A loop tyrosine with glutamates nearby marks the binding site on the target, an IPExxxVDY family protein from Sporocytophaga. The site also takes in an N-terminal loop and the hydrophobic C-terminal tip. The binder is a helical miniprotein of 90 residues.

Target sequence: MKTTKLVVDYEYDFEFFAIISSVKAHKLAWSINKVLSINLCKQEDIKLDFIKDWKLVITNYIYEKEYSVFRLLKNRSCESENLPKPFLVPELKEYDYFIHMSGEVMLFETAELFEKLKELQIVQYVKKIEVNKLKSKENLIF

Starting binder sequence: SYEEEEEEYMEELEEMMDEEDLEDLEEFVAEAEESGDAAEVSAKNKRFRFEWRKRQRERAAAGGGLSQNTRRIILLLQVFLFLAIIRAAQ

Co-folded model of the target and the binder:
Amino acid sequence: MKTTKLVVDYEYDFEFFAIISSVKAHKLAWSINKVLSINLCKQEDIKLDFIKDWKLVITNYIYEKEYSVFRLLKNRSCESENLPKPFLVPELKEYDYFIHMSGEVMLFETAELFEKLKELQIVQYVKKIEVNKLKSKENLIF
Amino acid sequence: SYEEEEEEYMEELEEMMDEEDLEDLEEFVAEAEESGDAAEVSAKNKRFRFEWRKRQRERAAAGGGLSQNTRRIILLLQVFLFLAIIRAAQ
């Protein structure tokens, strides 16, 4: 999208966290459910189409409250063996998973989220990401 | 100008959104124009966009995923509503 006349900045109205963890998505989701007392459920994969008919198929777990959404997303696409950039966020390819929080009120504050996630031995590292600095930030519009 | 951009975004939304969603959008904008409380309108704007996204997720579950059109609408809707609310507050 082009904003050439009077610049109205798009607000990426979600918080985004990156996770290094070598476990499968269902194991991470189950562990997160326990430590945060939420109920992430697998939803239909997110499919992103790109110009050269490239398609990303992204594993997606969601917990939805009335006006809050918490997602666990896998960075590497399910159907990725021959894709040149098989990641939801290629500039963060060292991260295995993301947390995407949106809504009127965020479900957790950053400090609380970090404390709980760091209790999980399967979580090697967690970092809050400045979305506005990402080249791939449009991929994160759900 | 703001009015020119608003019209441009509305034209794109009219091409991409279904008629029921457009009716909801137009009704919301009309209600915003009648309100005198910008903070209340801003909060309702966030809720309106959240509800629209929820409906798209439900439709995608029935029909095979979130399209590029849906993501484009999300961005256009945010910008259009921001401009419309500013215009209504003048």

All structures and effects on binding are computational predictions, not measurements.

In the starting complex, binder helix 3 surrounds that tyrosine, target Y67, with R47, F50 and E51, and its arginines pair with target D13, E64 and E104. Helix 4 lies across target V8, Y10, I141 and F142, while helix 1 reaches target L6. Each design is built on and compared with the reference, the best binder up to that point.

## Design 1: L66G

Once L66G is introduced, the predicted interaction with the target persists essentially unaltered. Binder L66 sits in a loop and rests against target F142, a contact that glycine cannot keep. The binder shifts, with its R47 gaining packing against target E104 and its R71 leaving target L48. The leucine appears dispensable, but the starting binder remains the reference.

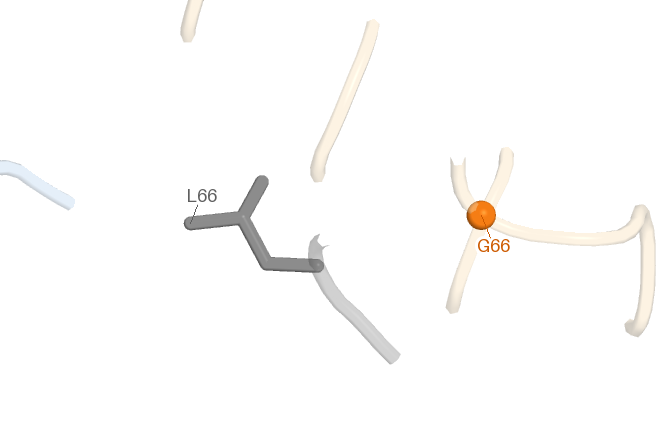
L66G, with the old binder laid onto the new pose, the old side chain gray and the new residue orange; target residues, blue in close-ups, are too distant to be drawn. Each close-up shows one of several predicted models, with close polar atoms joined by dashes; the text goes by what most predictions agree on, which may be fewer bonds.

## Design 2: I74F and F82L

The predicted effect of I74F with F82L is affinity-reducing. In helix 4 of the reference, I74 lies against target I141 and F142, and F82 covers target V8. The variant cannot be placed reliably on the target. A ring may be too bulky at position 74, or leucine may cover V8 less well, but the two effects are not separated.

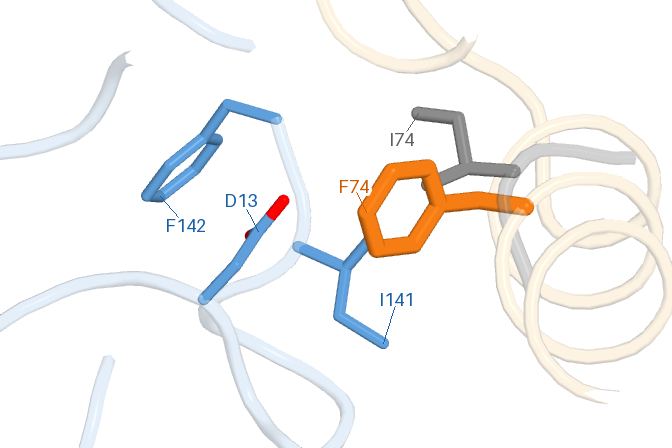
I74F with target D13, I141 and F142.

## Design 3: R57Q and I74L

The binder bearing R57Q and I74L is predicted to engage the target less tightly than the reference does. Glutamine lacks the charge that lets R57, in helix 3, form a salt bridge with target E64. Leucine keeps position 74 hydrophobic but branches differently, which may alter its fit against target I141 and F142. With no dependable model of the complex, either replacement could be responsible.

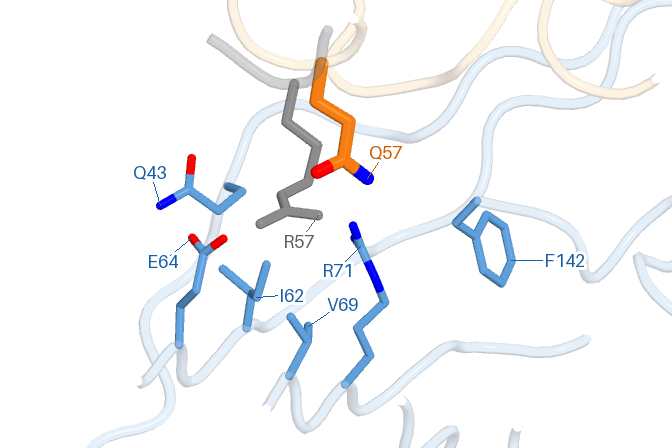
R57Q with target residues including I62, E64, V69 and R71.

## Design 4: Y9M

Y9M renders the binder neither more nor less potent in predicted binding. Neither tyrosine nor methionine holds a persistent target contact at this helix 1 position, which probably explains the tolerance. The replacement is not carried forward.

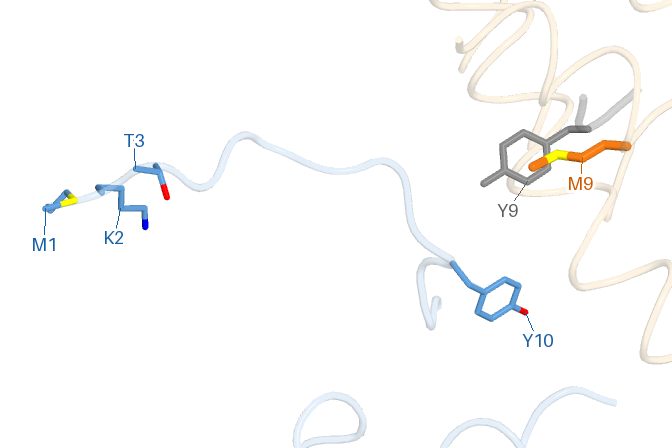
Y9M with target M1, K2, T3 and Y10.

## Design 5: Y9M, R47Y and R71N

Once Y9M, R47Y and R71N are introduced, the computed interaction weakens, and the binding mode becomes uncertain. Binder R47 in helix 3 had lain against target Y67 and paired with E104, while binder R71 in helix 4 had reached target L48 and I141. Since Y9M alone is neutral, the lost charge at 47 or the shorter side chain at 71 is the likelier cause.

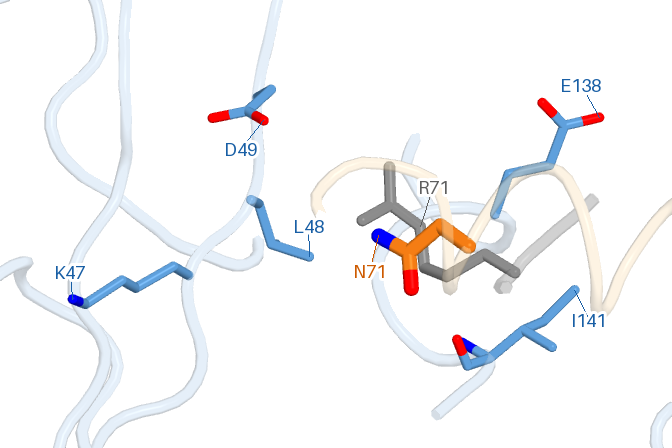
Binder R71N with target K47, L48, D49, E138 and I141.

## Design 6: Y2Q and F50I

Y2Q and F50I together are modelled as affinity-reducing. In the reference, Y2 in helix 1 leans on target L6, and F50 in helix 3 settles among target Y67, V69 and G103. Both replacements remove an aromatic ring, and no trustworthy complex emerges. Loss of broad, flat packing surface is a plausible reason at either position.

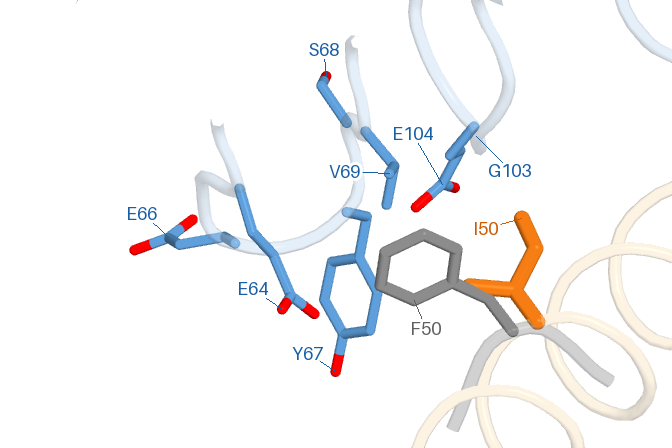
F50I with target residues including Y67, V69 and G103.

## Design 7: F50D, K54H and L76W

The binder bearing F50D, K54H and L76W is expected to hold the target less tightly than the reference does. K54 in helix 3 only grazes target E64, and L76 in helix 4 has no lasting target contact. Suspicion therefore falls on F50D, which puts a small acidic group where a ring had packed, near target glutamates. This remains an inference, since the replacements come together and the variant's placement is unresolved.

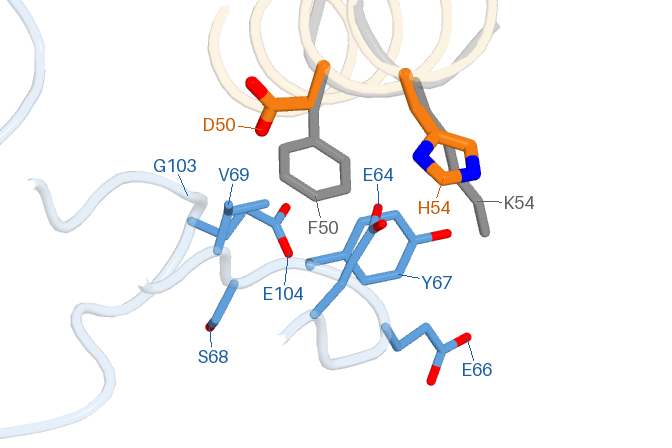
F50D and K54H, laid onto the earlier design's pose, with target residues including E64, Y67, V69 and E104.

## Design 8: F50H, R57K and L66Y

F50H, R57K and L66Y render the binder less potent in modelled binding, without a well-defined complex. Histidine offers target Y67 and V69 a smaller, more polar ring. Lysine retains a charge for target E64 but lacks the reach of arginine, and tyrosine enlarges the loop residue beside target F142. Any of these may contribute, and the starting binder is still the reference.

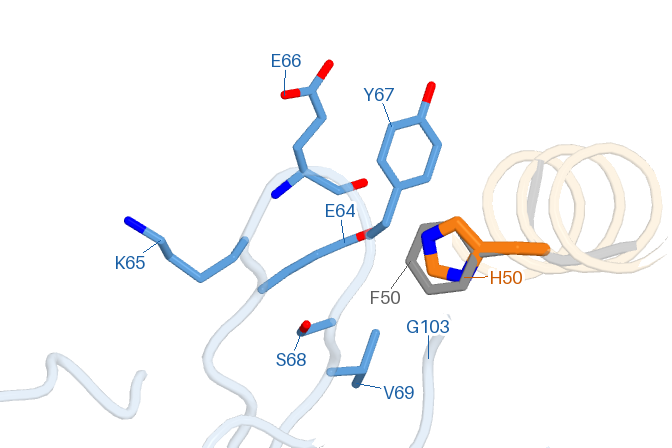
F50H, laid onto the earlier design's pose, with target residues including E64, Y67, V69 and G103.

## Design 9: E5L and L75R

Once E5L and L75R are introduced, the predicted interaction strengthens, and this design becomes the reference. In helix 4, R75 preserves the packing of leucine against target Y10 and I141 and adds a salt bridge to target E138. Arginine suits such a boundary, having a nonpolar stem and a charged tip. In helix 1, L5 trades a hydrogen bond to the backbone of target L6 for a glancing contact with target V8. The contacts point toward L75R, although it is not tested alone.

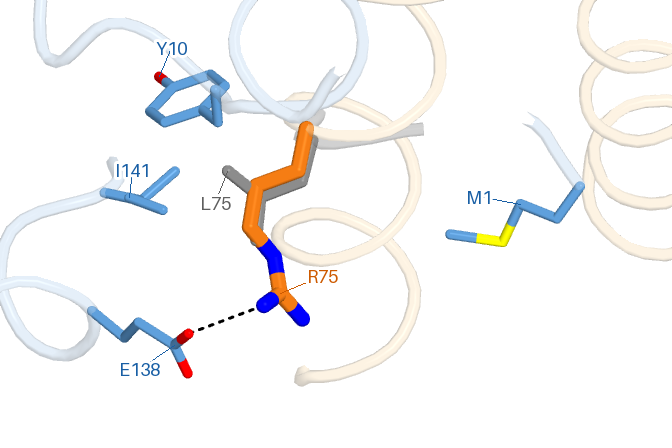
L75R with target M1, Y10, E138 and I141.

## Design 10: A43R

The computed effect of A43R is affinity-enhancing. Alanine at this helix 3 position makes no stable target contact, whereas arginine extends to lie against target E104. The opposite charges may help, though no salt bridge is seen. Elsewhere, binder I74 gains contact with target Y10, and binder Q68 loses contact with target D49. The replacement is carried forward.

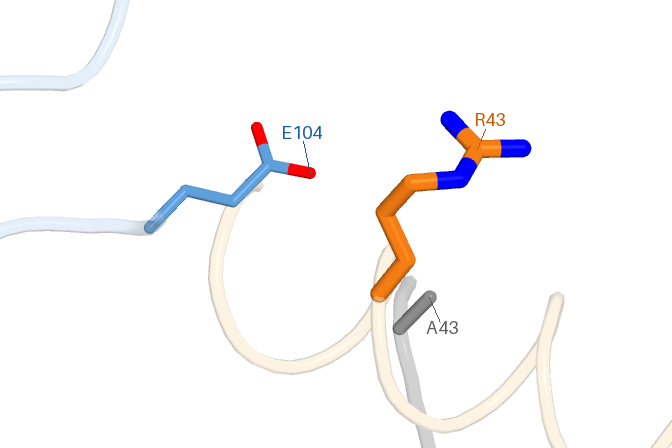
A43R with target E104.

## Design 11: R53L and I74W

The binder bearing R53L and I74W is predicted to engage the target far less tightly than the reference does. R53 in helix 3 only brushes target D13 and F142, but I74 is nested among target Y10, I141 and F142. Tryptophan may be too large for that space, and leucine removes a positive charge near D13. The variant has no reliable binding geometry in which to check either explanation.

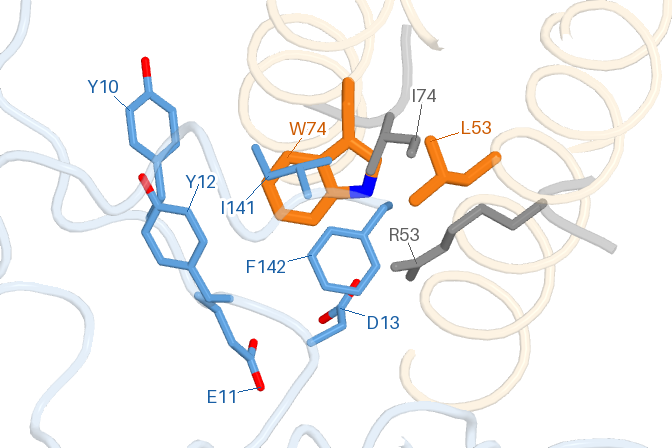
I74W and R53L with target residues including Y10, D13, I141 and F142.

## Design 12: E51I and V79I

E51I and V79I render the binder less potent in computed binding. In helix 3, isoleucine still lies against target Y67 but cannot make the hydrogen bond that E51 did. In helix 4, the larger residue at 79 moves from target V8 to Y10, while binder I74 loses its own contact with Y10. The missing bond or the rearranged packing could account for the decline.

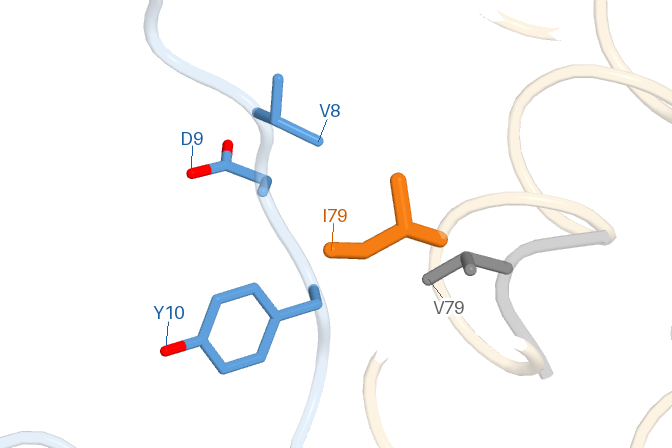
V79I with target V8, D9 and Y10.

## Design 13: Y9L, I74M and L83M

Once Y9L, I74M and L83M are introduced, the modelled interaction weakens sharply, and the binder has no clear placement. Y9 in helix 1 and L83 in helix 4 have only marginal contact with target V8, whereas I74 meets target Y10, I141 and F142. Flexible methionine may fill that space less well than compact, branched isoleucine, though the other replacements cannot be excluded.

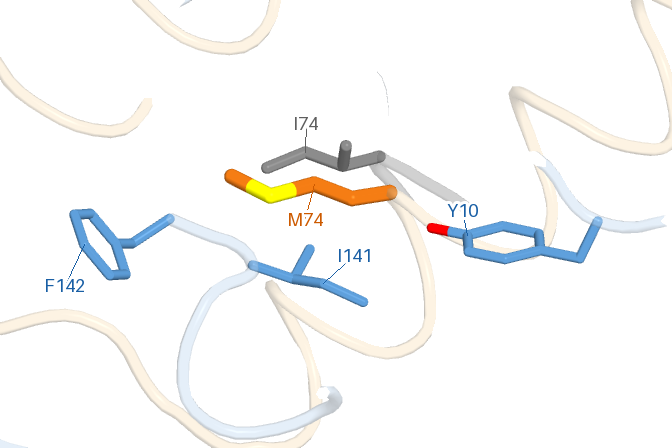
I74M with target Y10, I141 and F142.

## Design 14: L5E and T70H

L5E with T70H is predicted to be affinity-enhancing, and both enter the reference. Position 5 returns to glutamate, giving up the packing that L5 has by now developed with target V8 for a faint contact with target L6. In helix 4, H70 just reaches target F142, where threonine had no regular contact. These slight contacts do not explain the gain.

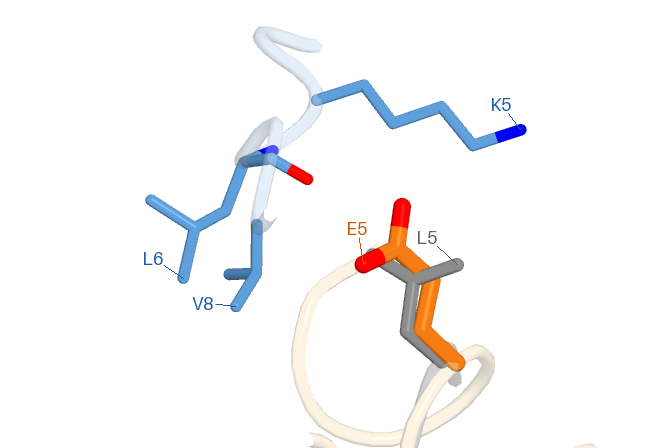
L5E with target K5, L6 and V8.

## Design 15: E27K and F82K

The binder bearing E27K and F82K is expected to engage the target about as tightly as the reference does. Position 27 in helix 2 stays out of the interface. K82 keeps the contact of phenylalanine with target V8, hydrogen bonds to the backbone of target D9, and lies along target E11 in a salt bridge. Binder R71, R75 and V79 also gain contacts, while binder Y2 leaves target L6. The added contacts bring no clear benefit, so the reference stands.

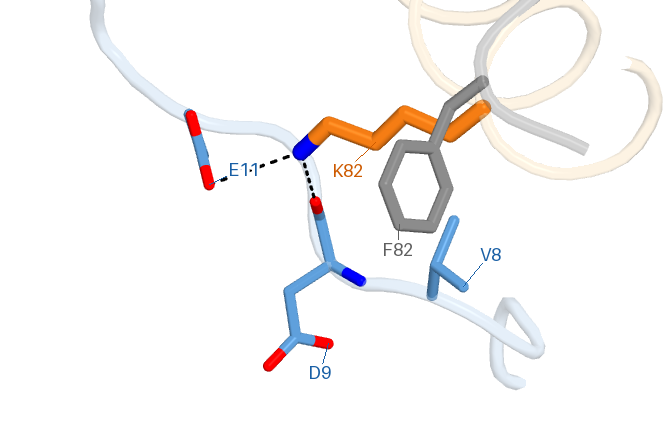
F82K with target V8, D9 and E11.

## Design 16: F50Y, E51A and L83Q

F50Y, E51A and L83Q render the binder less potent in predicted binding. In the reference, F50 contacts target E64, E66, Y67, S68, V69 and G103. Tyrosine narrows the packing to Y67 and V69 but hydrogen bonds to E64. A51 loses both packing and a hydrogen bond with target Y67, and position 83 still only skims target V8. Truncation at 51 is a plausible cause, but it is not isolated.

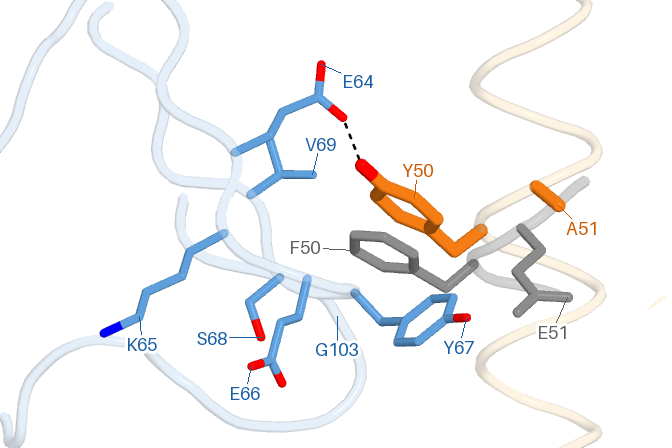
F50Y and E51A with target residues including E64, E66, Y67 and V69.

## Design 17: E26K, F50Y and F82K

Once E26K, F50Y and F82K are introduced, the computed interaction strengthens, and all are retained. Y50 rests against target Y67 and V69 and hydrogen bonds to target E64 and the backbone of E66. K82 again engages target V8, D9 and E11. Position 26 in helix 2 has no sustained contact before or after, though lysine may complement the acidic site from a distance.

As in design 15, binder R71 bonds to the backbone of target E138, R75 bonds to target Y12, and V79 meets target Y10. Binder E51 loses its hydrogen bond to target Y67, and K54 and I74 lose packing with target E64 and Y10, respectively. F82K and F50Y each appeared earlier without improvement, so their value may depend on the accompanying replacements.

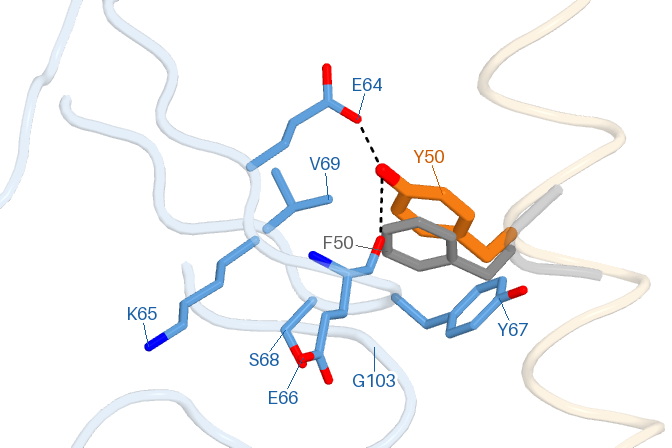
F50Y with target residues including E64, E66, Y67 and V69.

## Final design and target preferences

Design 17 is the best overall, with a confidently modelled interface and far better predicted binding than the starting binder. It carries E26K, A43R, F50Y, T70H, L75R and F82K.

Final binder sequence: SYEEEEEEYMEELEEMMDEEDLEDLKEFVAEAEESGDAAEVSRKNKRFRYEWRKRQRERAAAGGGLSQNHRRIIRLLQVFLKLAIIRAAQ

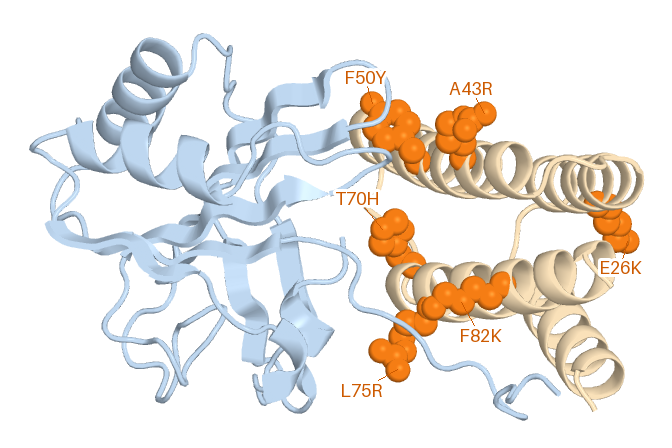
The whole final complex, with the target pale blue, the binder pale orange and the side chains that differ from the start as orange spheres.

The predictions favor an interface carried by binder helices 3 and 4, with hydrophobic centers bordered by long, basic side chains. On helix 3, they favor phenylalanine or tyrosine at 50 against target Y67 and V69, supported by glutamate at 51. Arginines at 43 and 47 face target E104, while those at 49 and 57 pair with target D13 and E64.

On helix 4, they favor isoleucine at 74 against target I141 and F142, with arginines at 71 and 75 that combine packing on target I141 with polar contacts to E138. Binder Q78, V79 and K82 follow the target's N-terminal loop, although phenylalanine also serves at 82. Binder Y2 extends the interface to target K5 and L6.

The predictions argue against replacing I74, even conservatively, against isoleucine, aspartate or histidine at 50, and against removing E51 or the arginines at 47, 57 and 71. Each of these cautions comes from designs with several replacements, so they are most persuasive where the pattern recurs, at binder positions 50 and 74.